User: What chemical problem does this site on tagatose-6-phosphate kinase from Coriobacteriales pose for a binder?

Expert: It combines a β-strand, whose backbone needs hydrogen-bond partners, with hydrophobic side chains and a few charged ones. A binder has to accommodate all of these in one pose. The structures and outcomes discussed here come from computational prediction, not from laboratory measurement.

User: The target sequence is: MIYTLTANPAIDYNIACDGLSANTVTRTRNAVYTPNGKGLNVSFTLDHYGIDTTILGFFAGFSGEFIIQGAEALGVPVKPVWTDGITRVNVFLNAGPDTEYNMVNAGAAIDEANEREMFELIDSLDDMTCLVISGSLPPQHLRGLPGRGPSSREGERR

The starting design, a 66-residue minibinder, is: MEIDVAEIVAILLKYPGAWKLVVIDEEDPKKIKVYVKNMDEGLEKDLNALAEKYPGVEIEIEDVDN

A model of the two together, with the target as the first chain:
Amino acid sequence: MIYTLTANPAIDYNIACDGLSANTVTRTRNAVYTPNGKGLNVSFTLDHYGIDTTILGFFAGFSGEFIIQGAEALGVPVKPVWTDGITRVNVFLNAGPDTEYNMVNAGAAIDEANEREMFELIDSLDDMTCLVISGSLPPQHLRGLPGRGPSSREGERR
Amino acid sequence: MEIDVAEIVAILLKYPGAWKLVVIDEEDPKKIKVYVKNMDEGLEKDLNALAEKYPGVEIEIEDVDN
């Protein structure tokens, strides 16, 4: 099984308007909500090519649930670690042919307990042959990964 | 032109006896590290050939058994 890990997933909220003026009500159109994250996008690309994959990630609140439900509706399983807060929603506003406003949020915090829970989840996966990560996981996390291929187990930390 | 993850995975699937961890740099998606347990010489050759097709892409391959 190919697993992907997205540490800071997002919903990208794409909207358009004819112009933006401070201290006024602006009516928007063409609202599109798109799950985003490099690990998420890898799994969605694999699914498009008919390759089995499972999503790992940190998710929180209504936006995390939206991403998970969307992935499962495509037939891509998700094994989440739930965090406090709310999975970020980024805003991409097209306000004219040459005018774009891109507002990116920091996202939900991942604490030490969340990281440990993800480690334990990964350790429990006996069918993992490939893990794709977007981020800077330290090499010591390789010691927690299950055994791979026909000949060995990773868990032999001596 | 950006590297398509599907091309990387297509190569990895040709070598089912090897375990792989693929790390894509968060700040520079053209920098990719592949950690391999039970390395295959063909895997390294195929990944290097793929990287040559894309300007600025670096695929660093490390055998964790060595």

How do they meet?

Expert: The binder's first strand pairs with the target's backbone around Leu131 and Ile133, while its first helix lies against target Ile2, Val42, Leu46, Tyr49 and Ile51. Each variant adds one binder mutation to the running best, initially this design, and is compared with it. Only improvements carry forward.

User: What's the predicted binding outcome of p.Leu21Glu?

Expert: A reduction. Leu21, on the binder's first strand, nestles among target Leu131, Ile133 and Leu142, whereas glutamate keeps only Ile133. A carboxylate is probably costly in such oily surroundings.

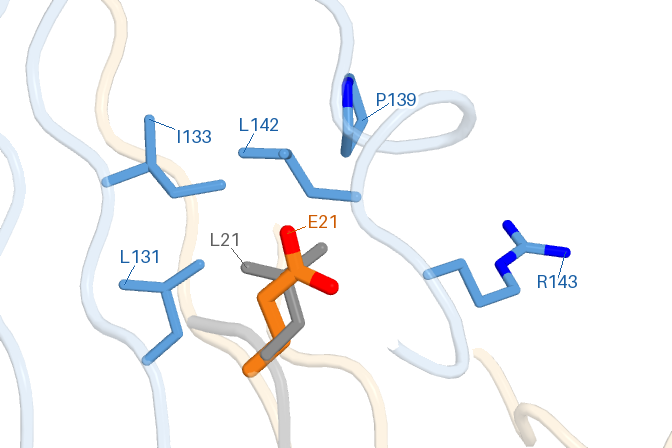
The p.Leu21Glu site near target Leu131, Ile133 and Leu142, with the old side chain gray, the new one orange and target residues blue. Throughout, dashed lines are the polar contacts of just the one model drawn; a bond that most other predictions lack is treated as absent in the text.

User: Is the p.Leu13Phe variant predicted to be a stronger binder?

Expert: No, a weaker one. In the binder's helix, Leu13 touches target Ile2 and Ile51. Phenylalanine trades Ile2 for Leu46, the pose shifts, and binder Lys20 loses its backbone hydrogen bond to target Thr129. The ring may fit too awkwardly to leave the strands fully paired.

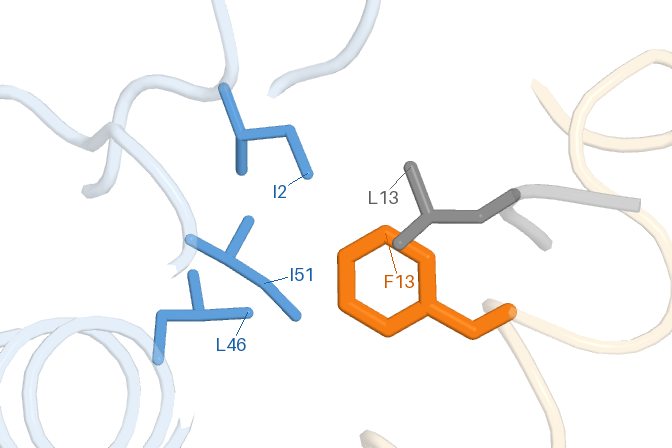
The p.Leu13Phe site with target Ile2, Leu46 and Ile51.

User: Is modelled binding preserved with p.Lys37Arg?

Expert: Yes, essentially preserved. Lys37, on the binder's second strand, has no consistent partner, and arginine only grazes target Arg143. Exchanging positive charges at the margin seems to matter little.

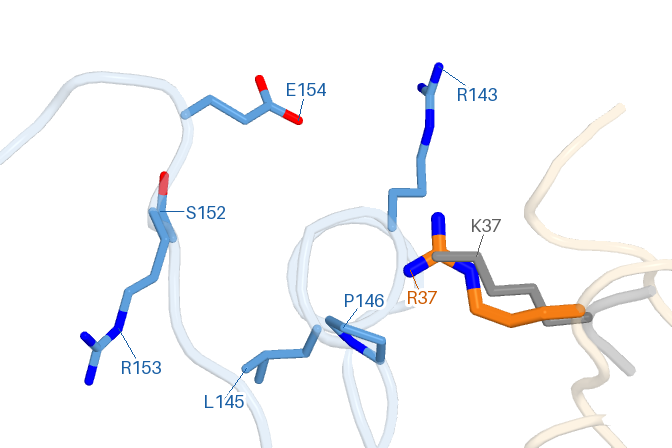
The p.Lys37Arg site with target Arg143, Leu145 and Pro146.

User: Does p.Ala6Met hurt predicted binding?

Expert: No, it helps, and this variant becomes the running best. Ala6, in the binder's helix, touches target Tyr49. With the pose adjusted, methionine instead reaches target Val42, Thr45 and Leu46. Its long, flexible side chain plausibly molds to that helical surface.

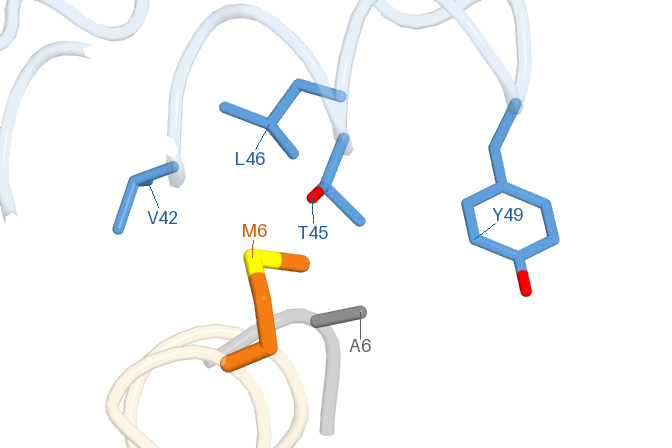
The p.Ala6Met site with target Val42, Thr45, Leu46 and Tyr49.

User: Is binding expected to be lost with p.Lys20Thr?

Expert: Yes, it declines sharply. Both residues make the strand's backbone hydrogen bonds to target Thr129 and Leu131, so local contacts don't explain it. The pose does move, separating binder Met6 from target Val42 and binder Glu26 from target Ser134.

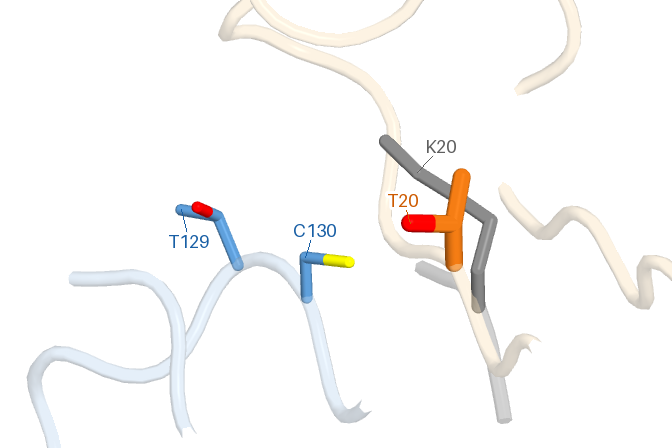
The p.Lys20Thr site with target Thr129 and Cys130.

User: What's the computed outcome of p.Leu13Asn?

Expert: Reduced binding. Leucine rests against target Ile2, but asparagine merely brushes Ile2 and Ile51, and the pose shifts. With a polar amide and a larger ring both faring worse, this spot appears to prefer a medium-sized aliphatic group.

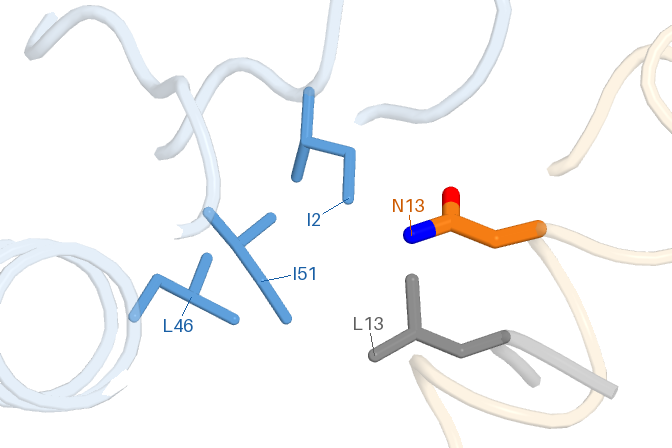
The p.Leu13Asn site with target Ile2, Leu46 and Ile51.

User: Is the p.Leu21Ala variant modelled as a stronger binder?

Expert: No, it's weaker. Leucine's contacts with target Leu131 and Ile133 dwindle to a faint touch on Leu131. Alanine brings no charge, so taken with glutamate, it suggests that the hydrophobic bulk itself matters.

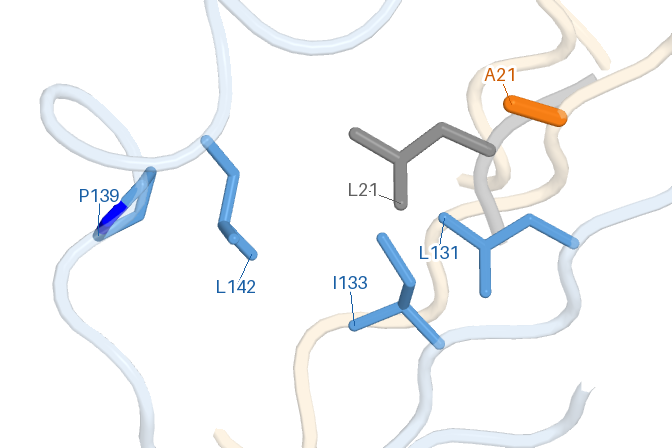
The p.Leu21Ala site with target Leu131, Ile133, Pro139 and Leu142.

User: Is predicted binding preserved with p.Met6Leu?

Expert: No, it's reduced. Leucine gives up target Val42, Thr45 and Leu46 and, in a shifted pose, touches Tyr49 as alanine does. Hydrophobicity alone seems insufficient, and the branched side chain may lack methionine's reach.

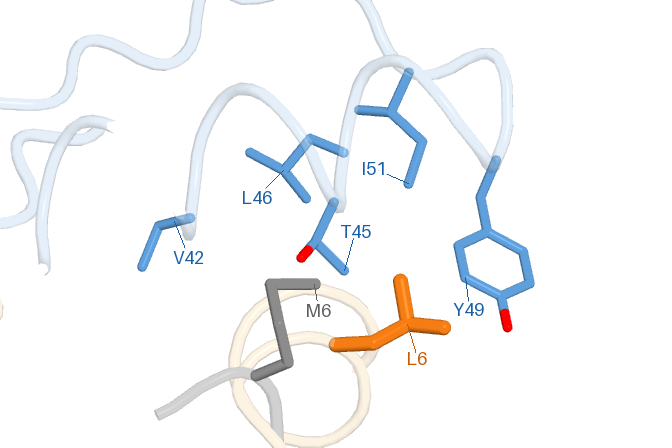
The p.Met6Leu site with target Val42, Thr45, Leu46 and Tyr49.

User: Does p.Val22Tyr hurt binding in the model?

Expert: No, it helps, so it joins Met6 in the running best. Like valine, tyrosine hydrogen-bonds through its backbone to target Leu131 and Ile133 and lies against Val132. The difference is in the pose: binder Leu12 now meets target Cys130, and binder Ile24 meets target Val132 and Ser134. The ring may help by reseating its neighbors.

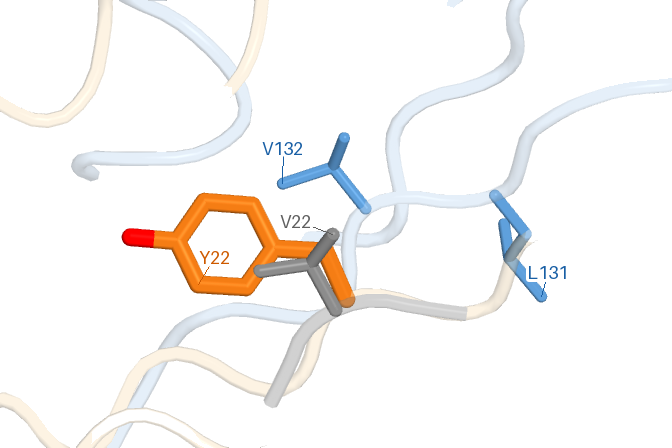
The p.Val22Tyr site with target Leu131 and Val132, the old binder overlaid on the new pose.

User: Is modelled binding lost with p.Met6Tyr?

Expert: Yes, it falls steeply. Tyrosine leaves target Val42, Thr45 and Leu46 for Tyr49 and Ile51, and the displaced binder loses its Leu12 contact with target Cys130. The rigid ring probably cannot settle where methionine does.

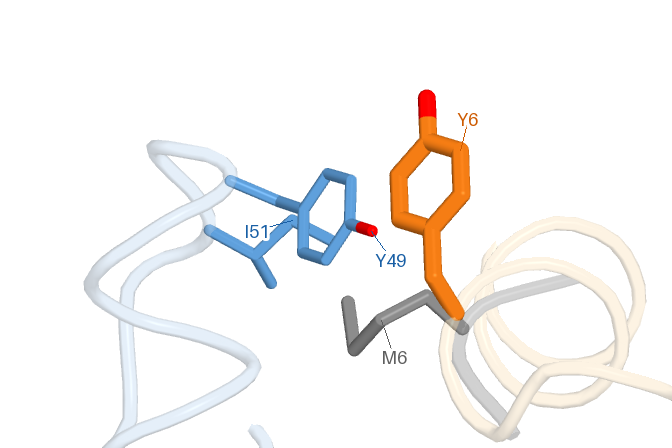
The p.Met6Tyr site with target Tyr49 and Ile51, the old binder overlaid on the new pose.

User: What's the predicted outcome of p.Val5Asp?

Expert: An improvement, carried into the running best. Val5, early in the binder's helix, hardly reaches target Val42, whereas aspartate forms a salt bridge with target Lys38. Trading a marginal nonpolar contact for a charge pair likely accounts for the gain. The pose also shifts, and binder Lys37 hydrogen-bonds to the backbone of target Gly147.

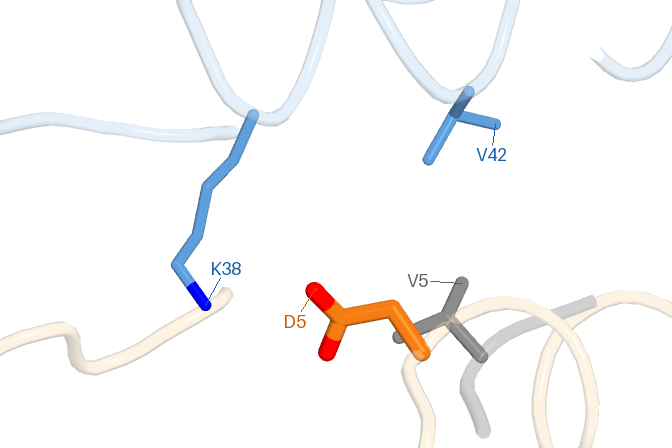
The p.Val5Asp site with target Lys38 and Val42.

User: Is the p.Ala18Ile variant expected to bind more strongly?

Expert: No, far more weakly. In the loop before the binder's first strand, either residue only skims target Thr129. Yet binder Met6 loses target Val42 and Leu46, and binder Leu13 loses target Ile2. The added bulk may disturb the loop and, through it, the helix.

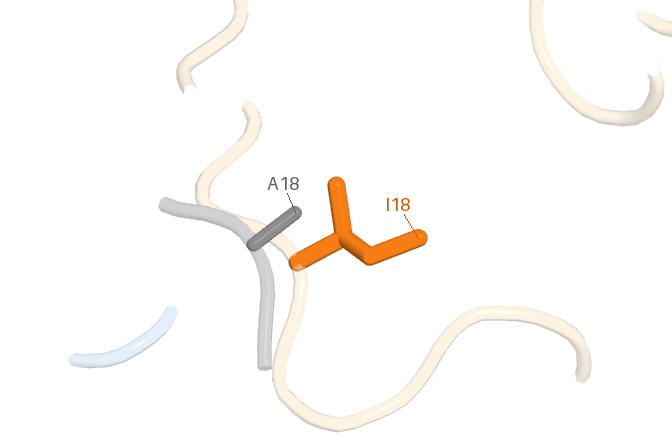
The p.Ala18Ile site, with no target residue near enough to show.

User: Is computed binding preserved with p.Ala10Phe?

Expert: Yes, essentially. Ala10, in the binder's helix, has no lasting target contact, and phenylalanine reaches target Tyr49. That gain may be offset, since binder Tyr35 parts from target Arg143 and binder Lys37 from target Gly147. The running best keeps alanine.

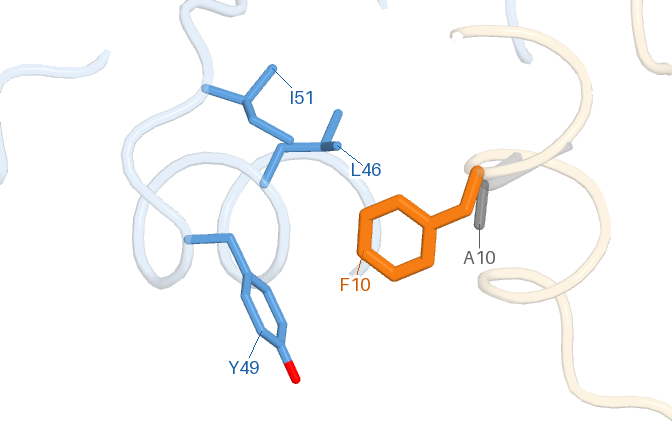
The p.Ala10Phe site with target Leu46, Tyr49 and Ile51.

User: Does p.Ala18Lys hurt predicted binding?

Expert: Yes, it hurts, though less than isoleucine. Lysine, like alanine, scarcely meets target Thr129, while the binder's second strand loses its contacts with target Arg143 and Gly147. The cause is unclear, but both substitutions suggest that this loop prefers a small residue.

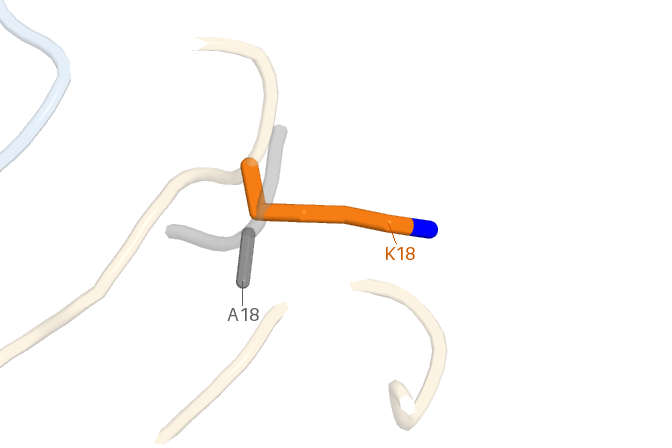
The p.Ala18Lys site, with no target residue in drawing range.

User: Is binding predicted to be lost with p.Lys20Tyr?

Expert: Yes, it drops greatly. In the running best, Lys20 lies along target Cys130 and bonds through its backbone to Thr129 and Leu131. Tyrosine keeps only Leu131 of these and turns toward target Arg143 and Leu145, hydrogen-bonding to the Arg143 backbone. Binder Leu12 and Leu13 lose target Cys130 and Ile2, respectively. Since threonine also moves the binder, lysine's slender chain may be what suits this pose.

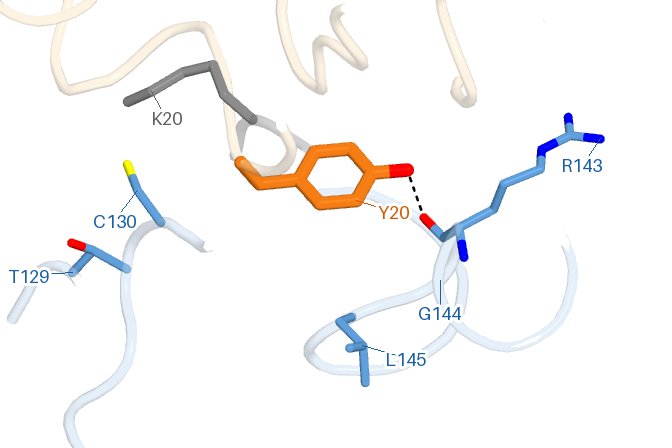
The p.Lys20Tyr site with target Thr129, Cys130, Arg143 and Leu145.

User: What's the modelled outcome of p.Pro29Asp?

Expert: No meaningful shift in binding. Neither residue engages the target from this binder loop, and the small gains and losses elsewhere apparently balance. Proline stays.

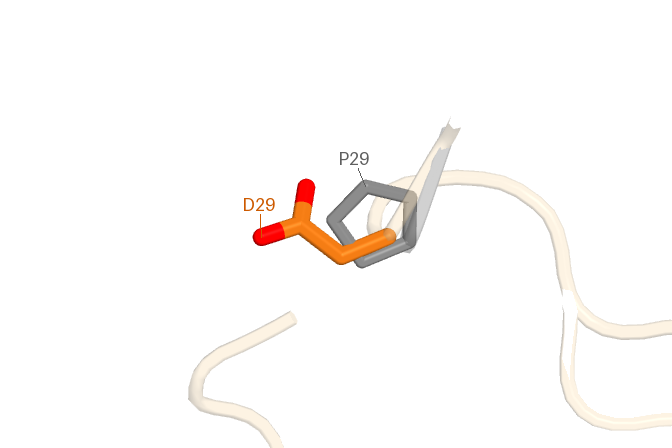
The p.Pro29Asp site, with no target residue close enough to appear.

User: Is the p.Tyr22Asn variant a stronger binder in the predictions?

Expert: No, a much weaker one. Tyrosine's backbone bonds to target Leu131 and Ile133 vanish, as does its contact with Val132, leaving asparagine just grazing Ile133 in an altered pose. Valine and tyrosine both favor β-strands and offer nonpolar surface. Asparagine does neither well, which may be why the pairing fails here.

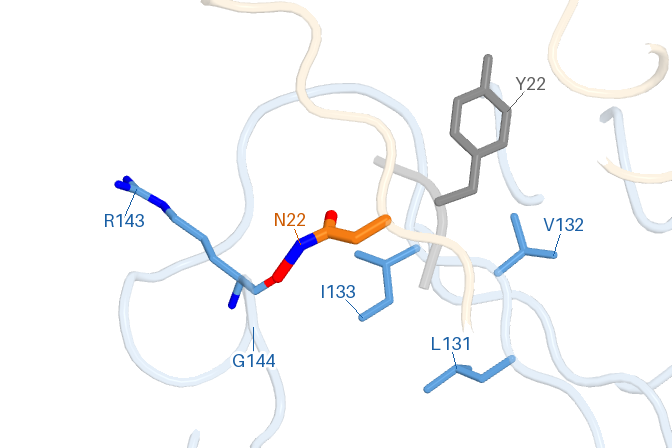
The p.Tyr22Asn site with target Leu131, Val132 and Ile133.

User: Is expected binding preserved with p.Leu12Tyr?

Expert: No, it's greatly reduced. Leu12, in the binder's helix, touches target Cys130, and tyrosine adds Val42 and Val132. But the pose changes, and binder Met6 loses target Val42, Thr45 and Leu46. The ring seems to win its contacts at methionine's expense.

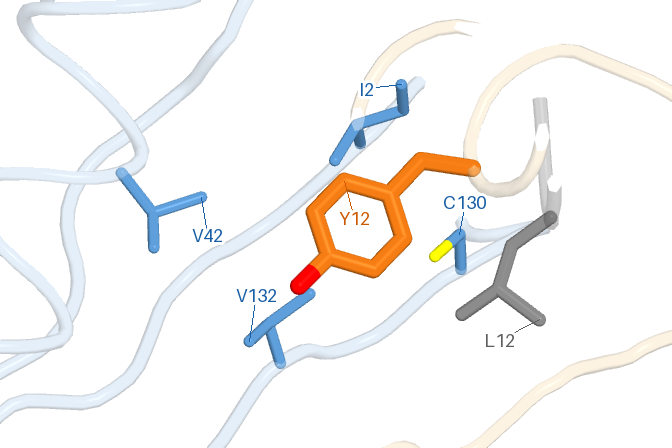
The p.Leu12Tyr site with target Val42, Cys130 and Val132.

User: Which design is best overall?

Expert: The one carrying p.Val5Asp, p.Ala6Met and p.Val22Tyr. It is predicted to bind far better than the start, with a confidently modelled interface.

Its sequence is: MEIDDMEIVAILLKYPGAWKLYVIDEEDPKKIKVYVKNMDEGLEKDLNALAEKYPGVEIEIEDVDN

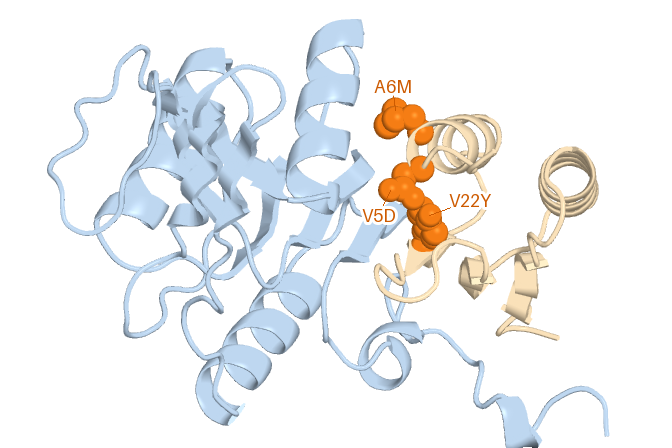
The final complex, with the target pale blue, the binder pale orange and side chains that differ from the start as orange spheres.

User: So what does this target want from a binder?

Expert: The predictions favor a binder strand paired with the target's backbone at Thr129, Leu131 and Ile133. That strand does best with lysine at position 20, leucine at 21 against target Leu131, Ile133 and Leu142, and tyrosine at 22 over target Val132.

On the binder's helix, they favor aspartate at 5 for target Lys38, flexible methionine at 6 for target Val42, Thr45 and Leu46, and leucines at 12 and 13 for target Cys130, Ile2 and Ile51. Binder positions 10, 29 and 37 tolerate the substitutions tried.

They disfavor aromatic rings at binder positions 6, 12, 13 and 20, leucine at 6, threonine at 20, added bulk at 18, alanine at 21, and small polar or acidic replacements for the hydrophobic residues at 13, 21 and 22. A new contact seems worthwhile only when the strand pairing and the helix's hold on the target survive it.